User: The target is a helix-turn-helix protein from Anatilimnocola aggregata.

Target sequence: MSLEDQLRTAIKDSGQPGLAIAKATGVSQPAISRFLSGEDIRFSAASKLAEYFGLELRPVDQKAKKPAPKR

Starting antibody Fv, numbered sequentially along each chain: VH: QVQLVQSGAEVKKPGASVKVSCRASGYSLYKKPMHWVRQAPGQGLEWMGWSVGISSRTNYTQKFQGRVTLTTDTSINTAYMELSRLRPDDTAVYYCARELVTQNDAVYFDPWGQGTLVTVSS VL: QSVLTQPPSASGSPGQSVTISCTGTSNDVGILDGVSWYQHHPGKAPKLMIYEVSKRASGVPDRFSGSKSGNTASLTVSGLQAEDEADYYCNSHLENDKEVFGGGTKLTVL

Co-folded model of the target and the binder:
Amino acid sequence: MSLEDQLRTAIKDSGQPGLAIAKATGVSQPAISRFLSGEDIRFSAASKLAEYFGLELRPVDQKAKKPAPKR
Amino acid sequence: QVQLVQSGAEVKKPGASVKVSCRASGYSLYKKPMHWVRQAPGQGLEWMGWSVGISSRTNYTQKFQGRVTLTTDTSINTAYMELSRLRPDDTAVYYCARELVTQNDAVYFDPWGQGTLVTVSS
Amino acid sequence: QSVLTQPPSASGSPGQSVTISCTGTSNDVGILDGVSWYQHHPGKAPKLMIYEVSKRASGVPDRFSGSKSGNTASLTVSGLQAEDEADYYCNSHLENDKEVFGGGTKLTVL
Repeated sequence: MSLEDQLRTAIKDSGQPGLAIAKATGVSQPAISRFLSGEDIRFSAASKLAEYFGLELRPVDQKAKKPAPKR
Repeated sequence: QVQLVQSGAEVKKPGASVKVSCRASGYSLYKKPMHWVRQAPGQGLEWMGWSVGISSRTNYTQKFQGRVTLTTDTSINTAYMELSRLRPDDTAVYYCARELVTQNDAVYFDPWGQGTLVTVSS
Repeated sequence: QSVLTQPPSASGSPGQSVTISCTGTSNDVGILDGVSWYQHHPGKAPKLMIYEVSKRASGVPDRFSGSKSGNTASLTVSGLQAEDEADYYCNSHLENDKEVFGGGTKLTVL
């Protein structure tokens, strides 16, 4: 899932009114609406939205292949 | 239960400043704006502005530009309204109120603080 | 001057119905779509009665109702009781994240 899709999902799953998010974050309501419809958003705005929803960028963990369970 | 508890009454002279506090319990001021509304004697309710904790964002009516400072201290879950260069016509009861928003972006206020009387007299 | 206009007073006898109006400017279509109403008894905090035009706040009796037509929102108090004597205010959200209250209506129960 792309970073954009993860953020869109967080906004939609929150069930919060767009006005409430916009007022708290300073990201305009039209920008949020266009973003939810699939348009790009400035990275600075995405950063404010991510902070509001408690999201952060993390390095992808190096995968460790788990051994198959013994029978 | 959500409660808003305001600081006590104040008596000030013209030219001074006042800082009224509003402590919230039962929810966090981090993401929720706190609004301030006042009522002068014989007058109606007058909206002053709001502040929110997650950002330094605030808004207020033009009437108070340059005189009002609205802040939120999330570490003690308390909002503040500071009004400077006080005049006798700033005598009023000052209320804080929690903002709520519906899915259709209707804004309303519930609950309100108990009010803080600020008297400005010479 | 407020962009929301209320009559300064209204009155009725116990058991009657009284309607308080809140009129917005004709230039702002939808200014009243999110209107809320507050009851204010002297010495107490304002109390939410109605939000989003017609939704009753928790614990508010059914005799309080809200409606809207065009640029006018209405609060109707039916079965008027002595404790309904108070000031009533409408509130609307404005563009640019500001709010406005009507001038208030003093409701007297005769």

Model: Every structure and outcome here is a computed prediction, with no lab measurement behind it.

User: Give a verdict on heavy P33G with heavy V101A: tighter, looser, or same binding?

Model: Looser, by prediction. In the starting design, heavy P33 rests against the target's K23, and heavy V101 covers target P17, L19 and A20. The candidate has no reliable pose. Both edits remove nonpolar surface, which plausibly costs packing, but their effects can't be separated.

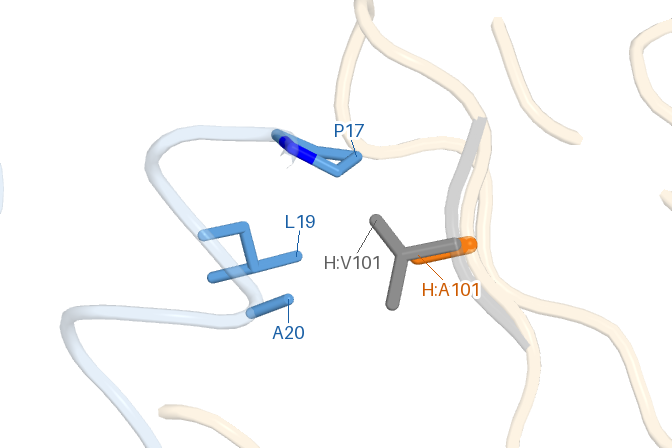
Heavy V101A, overlaid on the earlier pose, by target P17, L19 and A20, with the old side chain gray, the new one orange and target residues blue. These views use one predicted model apiece and draw its polar contacts as dashes; the text goes by what most predictions agree on, which may be fewer bonds.

User: What would you expect from heavy S28N?

Model: Expect roughly unchanged binding. Neither serine nor asparagine makes lasting contact with the target from this CDR-H1 position, so the polar swap probably has little to affect. The starting design stays.

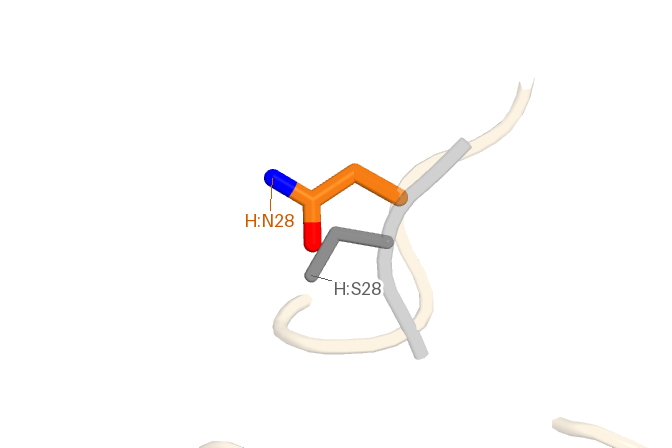
Heavy S28N, with no target residue near enough to draw.

User: Is binding gained or reduced with heavy W50I and light D97V?

Model: Reduced, the prediction says. Heavy W50 and light D97 both lie against target K23, and the candidate cannot be placed with confidence. Removing an aromatic ring and a negative charge may leave the lysine's surroundings less suitable.

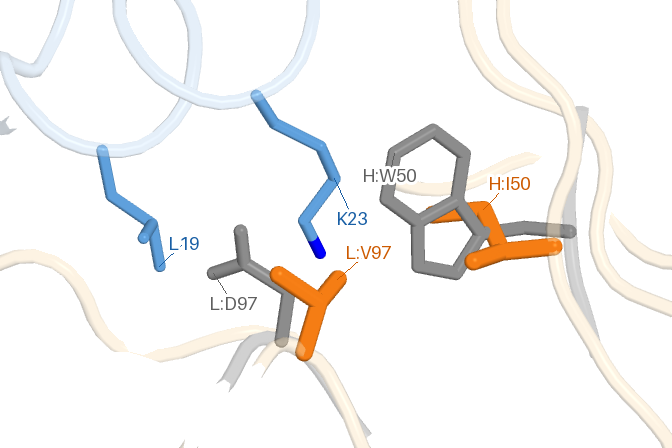
Heavy W50I and light D97V, overlaid on the earlier pose, near target L19 and K23.

User: How do heavy V52L and heavy S55E affect the favourability of binding?

Model: It is predicted to be about the same, so neither is kept. In CDR-H2, leucine reaches target K23 as well as A24, while glutamate gives up serine's hydrogen bond to the A24 backbone. Heavy R57 picks up backbone bonds to target A24 and T25, but heavy K31 loses its bond to target Y52. These and other shifts seem to cancel.

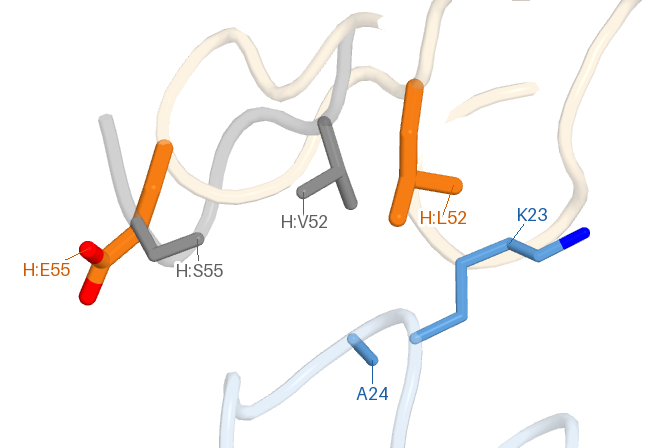
Heavy V52L and S55E beside target K23 and A24.

User: Is the heavy P33L variant a stronger binder?

Model: Yes, it is predicted to be much stronger, and it becomes the best design so far. Proline in CDR-H1 touches only target K23, whereas leucine also reaches A24. Light E99 gains a salt bridge to K23, and heavy W50 loses contact with it. The longer nonpolar side chain probably fits better against this helix, covering the lysine's hydrocarbon stem.

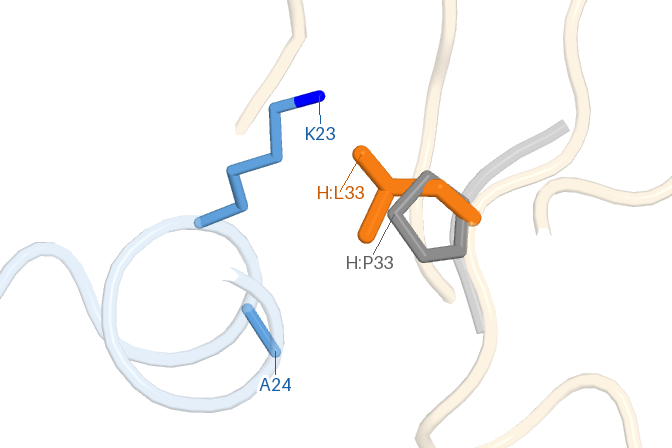
Heavy P33L against target K23 and A24.

User: With that as the base, are heavy L33V and heavy D105W tighter, looser, or the same?

Model: Far looser, as modelled. Valine keeps target K23 but falls short of A24. In CDR-H3, tryptophan lies against target L19 and Q29, without aspartate's hydrogen bond to Q29. Shorter reach, the lost bond or both could be responsible.

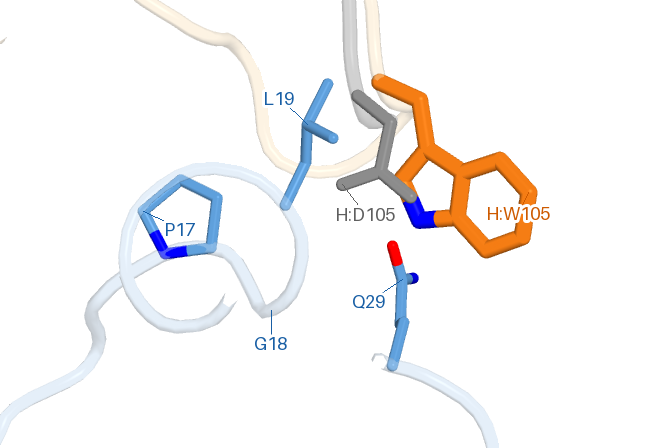
Heavy D105W near target P17, G18, L19 and Q29.

User: What would you expect from heavy L33Q with heavy V52A?

Model: Expect much weaker binding. Heavy L33 and V52 both cover target A24 in the best design so far, and the candidate finds no convincing pose. Making one polar and the other smaller probably undermines that nonpolar patch.

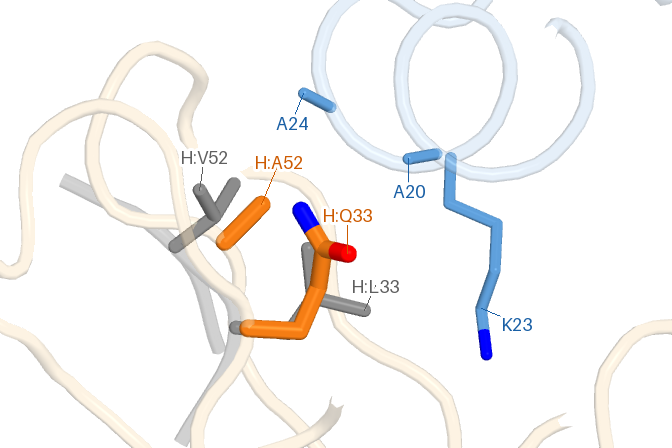
Heavy L33Q and V52A near target A20, K23 and A24.

User: Is binding gained or reduced with heavy K31W and light H93W?

Model: Sharply reduced, by prediction. Heavy K31 leans on target Y52 and hydrogen-bonds to its backbone, while light H93 touches target L19. With both tryptophans the pose is uncertain. The large rings may not fit, and tryptophan is unlikely to reproduce a flexible lysine's bond.

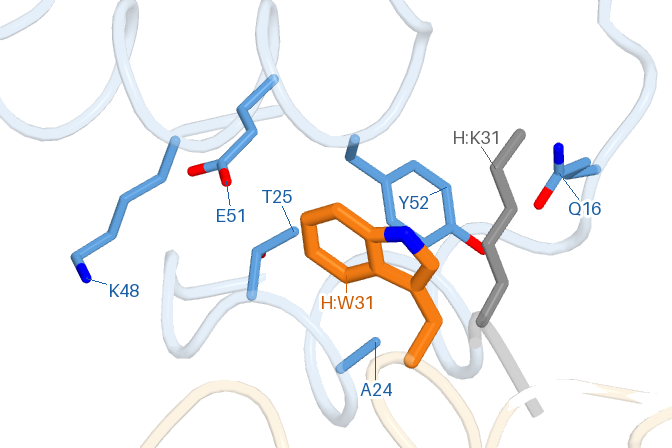
Heavy K31W near target Q16, K48, E51 and Y52.

User: What do heavy G53A and light H93E do to the favourability of binding?

Model: It goes up in the prediction, and both edits are carried forward. In CDR-L3, histidine's contact with target L19 gives way to a glutamate salt bridge with target K23. Heavy position 53 stays off the target, though nearby heavy S55 now touches target T25. The charge pairing is the more obvious explanation, but alanine could also help by stiffening CDR-H2.

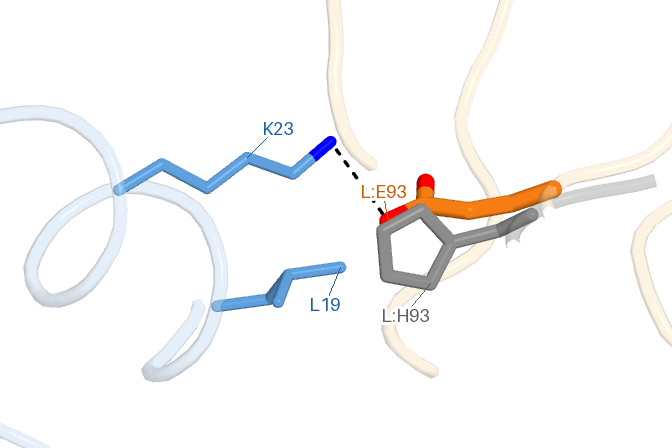
Light H93E beside target L19 and K23.

User: Is the variant with heavy L33P and heavy Q103R a stronger binder?

Model: No, it is predicted to be far weaker. Proline still touches target K23, by now leucine's only steady partner. In CDR-H3, arginine rests on target G15 without glutamine's hydrogen bond to that loop's backbone. Restoring proline undoes an edit that helped on its own, so it probably contributes, and the lost bond may add to the cost.

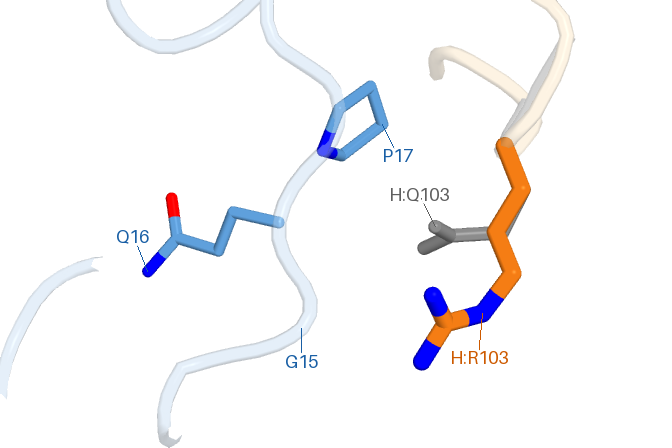
Heavy Q103R by target G15, Q16 and P17.

User: Give a verdict on heavy I54F with light G30R.

Model: Tighter, as computed, making this the best design so far. Isoleucine in CDR-H2 touches target A24, E51 and Y52. Phenylalanine keeps E51 and Y52 and exchanges A24 for T25 and K48, though heavy Y30 loses a hydrogen bond to E51. The broad ring plausibly spans the two helices better. Light position 30 makes no lasting contact before or after, but an indirect contribution is possible.

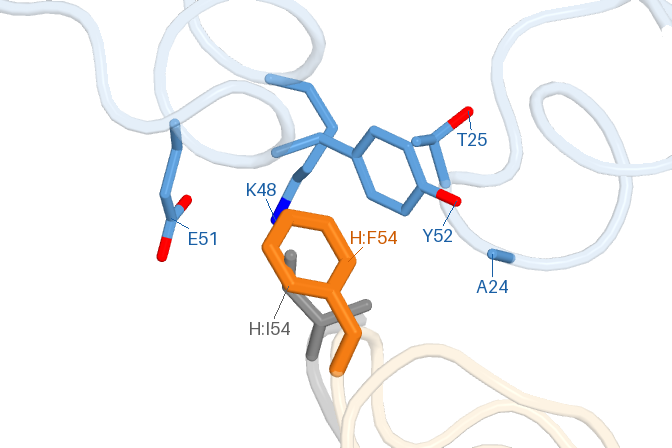
Heavy I54F among target A24, T25, K48, E51 and Y52.

User: What would you expect from heavy R57H and heavy Q103I?

Model: Expect much weaker binding. Histidine stays against target G26 but lacks arginine's hydrogen bond to the target K23 backbone. Isoleucine cannot make glutamine's bond to target G15 and only grazes P17. Heavy F54 also slips off target K48. The result suggests that these backbone bonds matter, without showing which matters more.

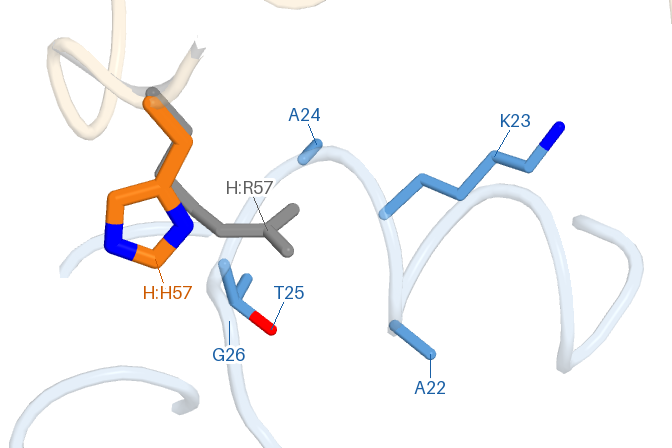
Heavy R57H along target A22 through G26.

User: Is binding gained or reduced with heavy L33M and heavy S55R?

Model: Greatly reduced, according to the prediction. Methionine keeps the contact with target K23. Arginine trades serine's hold on target A24 and T25 for contact with K48 and a salt bridge to E51. Meanwhile heavy V52 leaves A24 and heavy F54 leaves K48. The new charge pair may come at the expense of neighbouring packing, though methionine could share the blame.

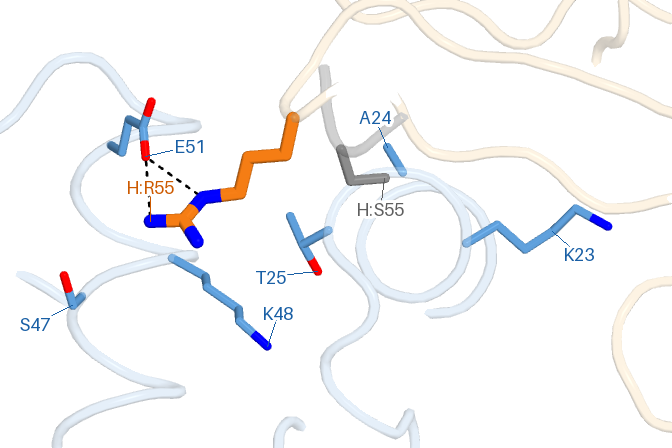
Heavy S55R near target A24, T25, K48 and E51.

User: How is the favourability of binding affected by heavy S55D and light E99P?

Model: It is predicted to go down. Aspartate forms a salt bridge with target K48 in place of serine's contacts with A24 and T25. Again heavy V52 loses A24 and heavy F54 loses K48, even though heavy R57 gains a bond to the A24 backbone. Proline also removes light E99's marginal contact with target K23, along with its charge. Either edit could account for the decline.

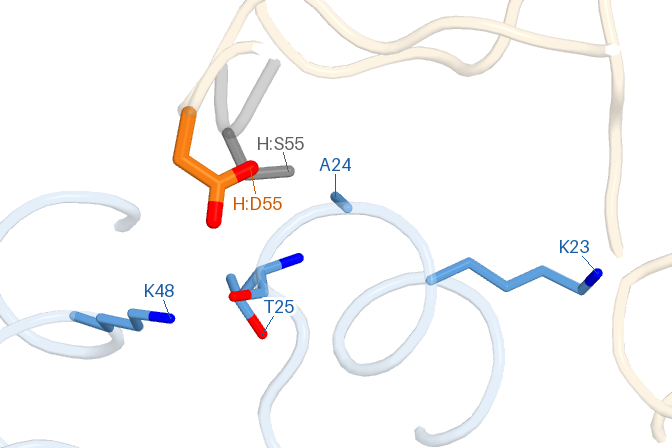
Heavy S55D near target K23, A24, T25 and K48.

User: Is the variant with heavy F54D and heavy R57T a stronger binder?

Model: No, it is modelled as far weaker, with no dependable pose. Aspartate replaces the ring spanning target T25, K48, E51 and Y52 with a small charge that E51 may repel. Threonine is probably too short for arginine's bond to the target K23 backbone.

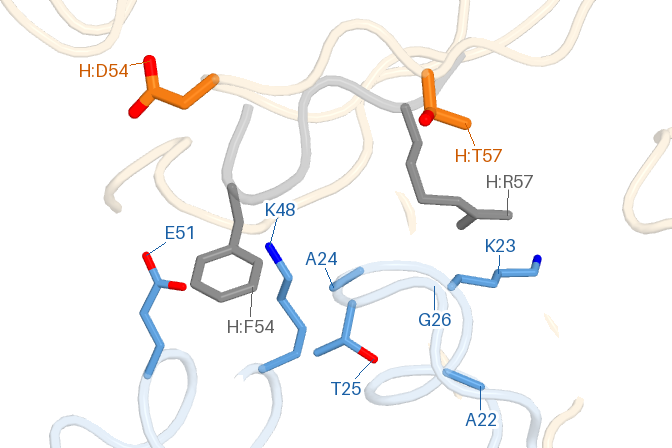
Heavy F54D and R57T, overlaid on the earlier pose, near target K23, T25, G26, K48 and E51.

User: Which design comes out best overall?

Model: The one carrying heavy P33L, G53A and I54F with light G30R and H93E. It is predicted to bind far better than the start, with a confidently modelled interface.

Its sequence: VH: QVQLVQSGAEVKKPGASVKVSCRASGYSLYKKLMHWVRQAPGQGLEWMGWSVAFSSRTNYTQKFQGRVTLTTDTSINTAYMELSRLRPDDTAVYYCARELVTQNDAVYFDPWGQGTLVTVSS VL: QSVLTQPPSASGSPGQSVTISCTGTSNDVRILDGVSWYQHHPGKAPKLMIYEVSKRASGVPDRFSGSKSGNTASLTVSGLQAEDEADYYCNSELENDKEVFGGGTKLTVL

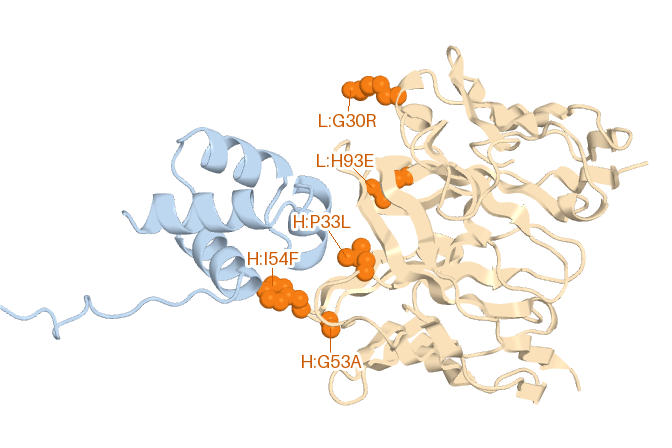
The whole final complex, with the target pale blue, the binder pale orange and side chains that differ from the start as orange spheres.

User: What does this target want from a binder?

Model: The predictions favor surrounding target K23 with nonpolar packing from leucine at heavy 33 and acidic side chains at heavy 99, light 93 and light 97. They favor an aromatic ring at heavy 54 across target T25, K48, E51 and Y52, with valines at heavy 52 and 101 covering target A24 and the P17, L19 and A20 patch.

They also favor keeping the hydrogen bonds from heavy K31, S55, R57 and Q103 to the target's backbone, and from heavy D105 to target Q29.

They disfavor shrinking the nonpolar contacts, adding tryptophans at heavy 31, heavy 105 or light 93, and chasing salt bridges from heavy 55. A charge there is not always costly, since the glutamate candidate comes out about even. Only heavy P33L shows a benefit in isolation, so the other preferences are inferences from paired edits and modelled contacts.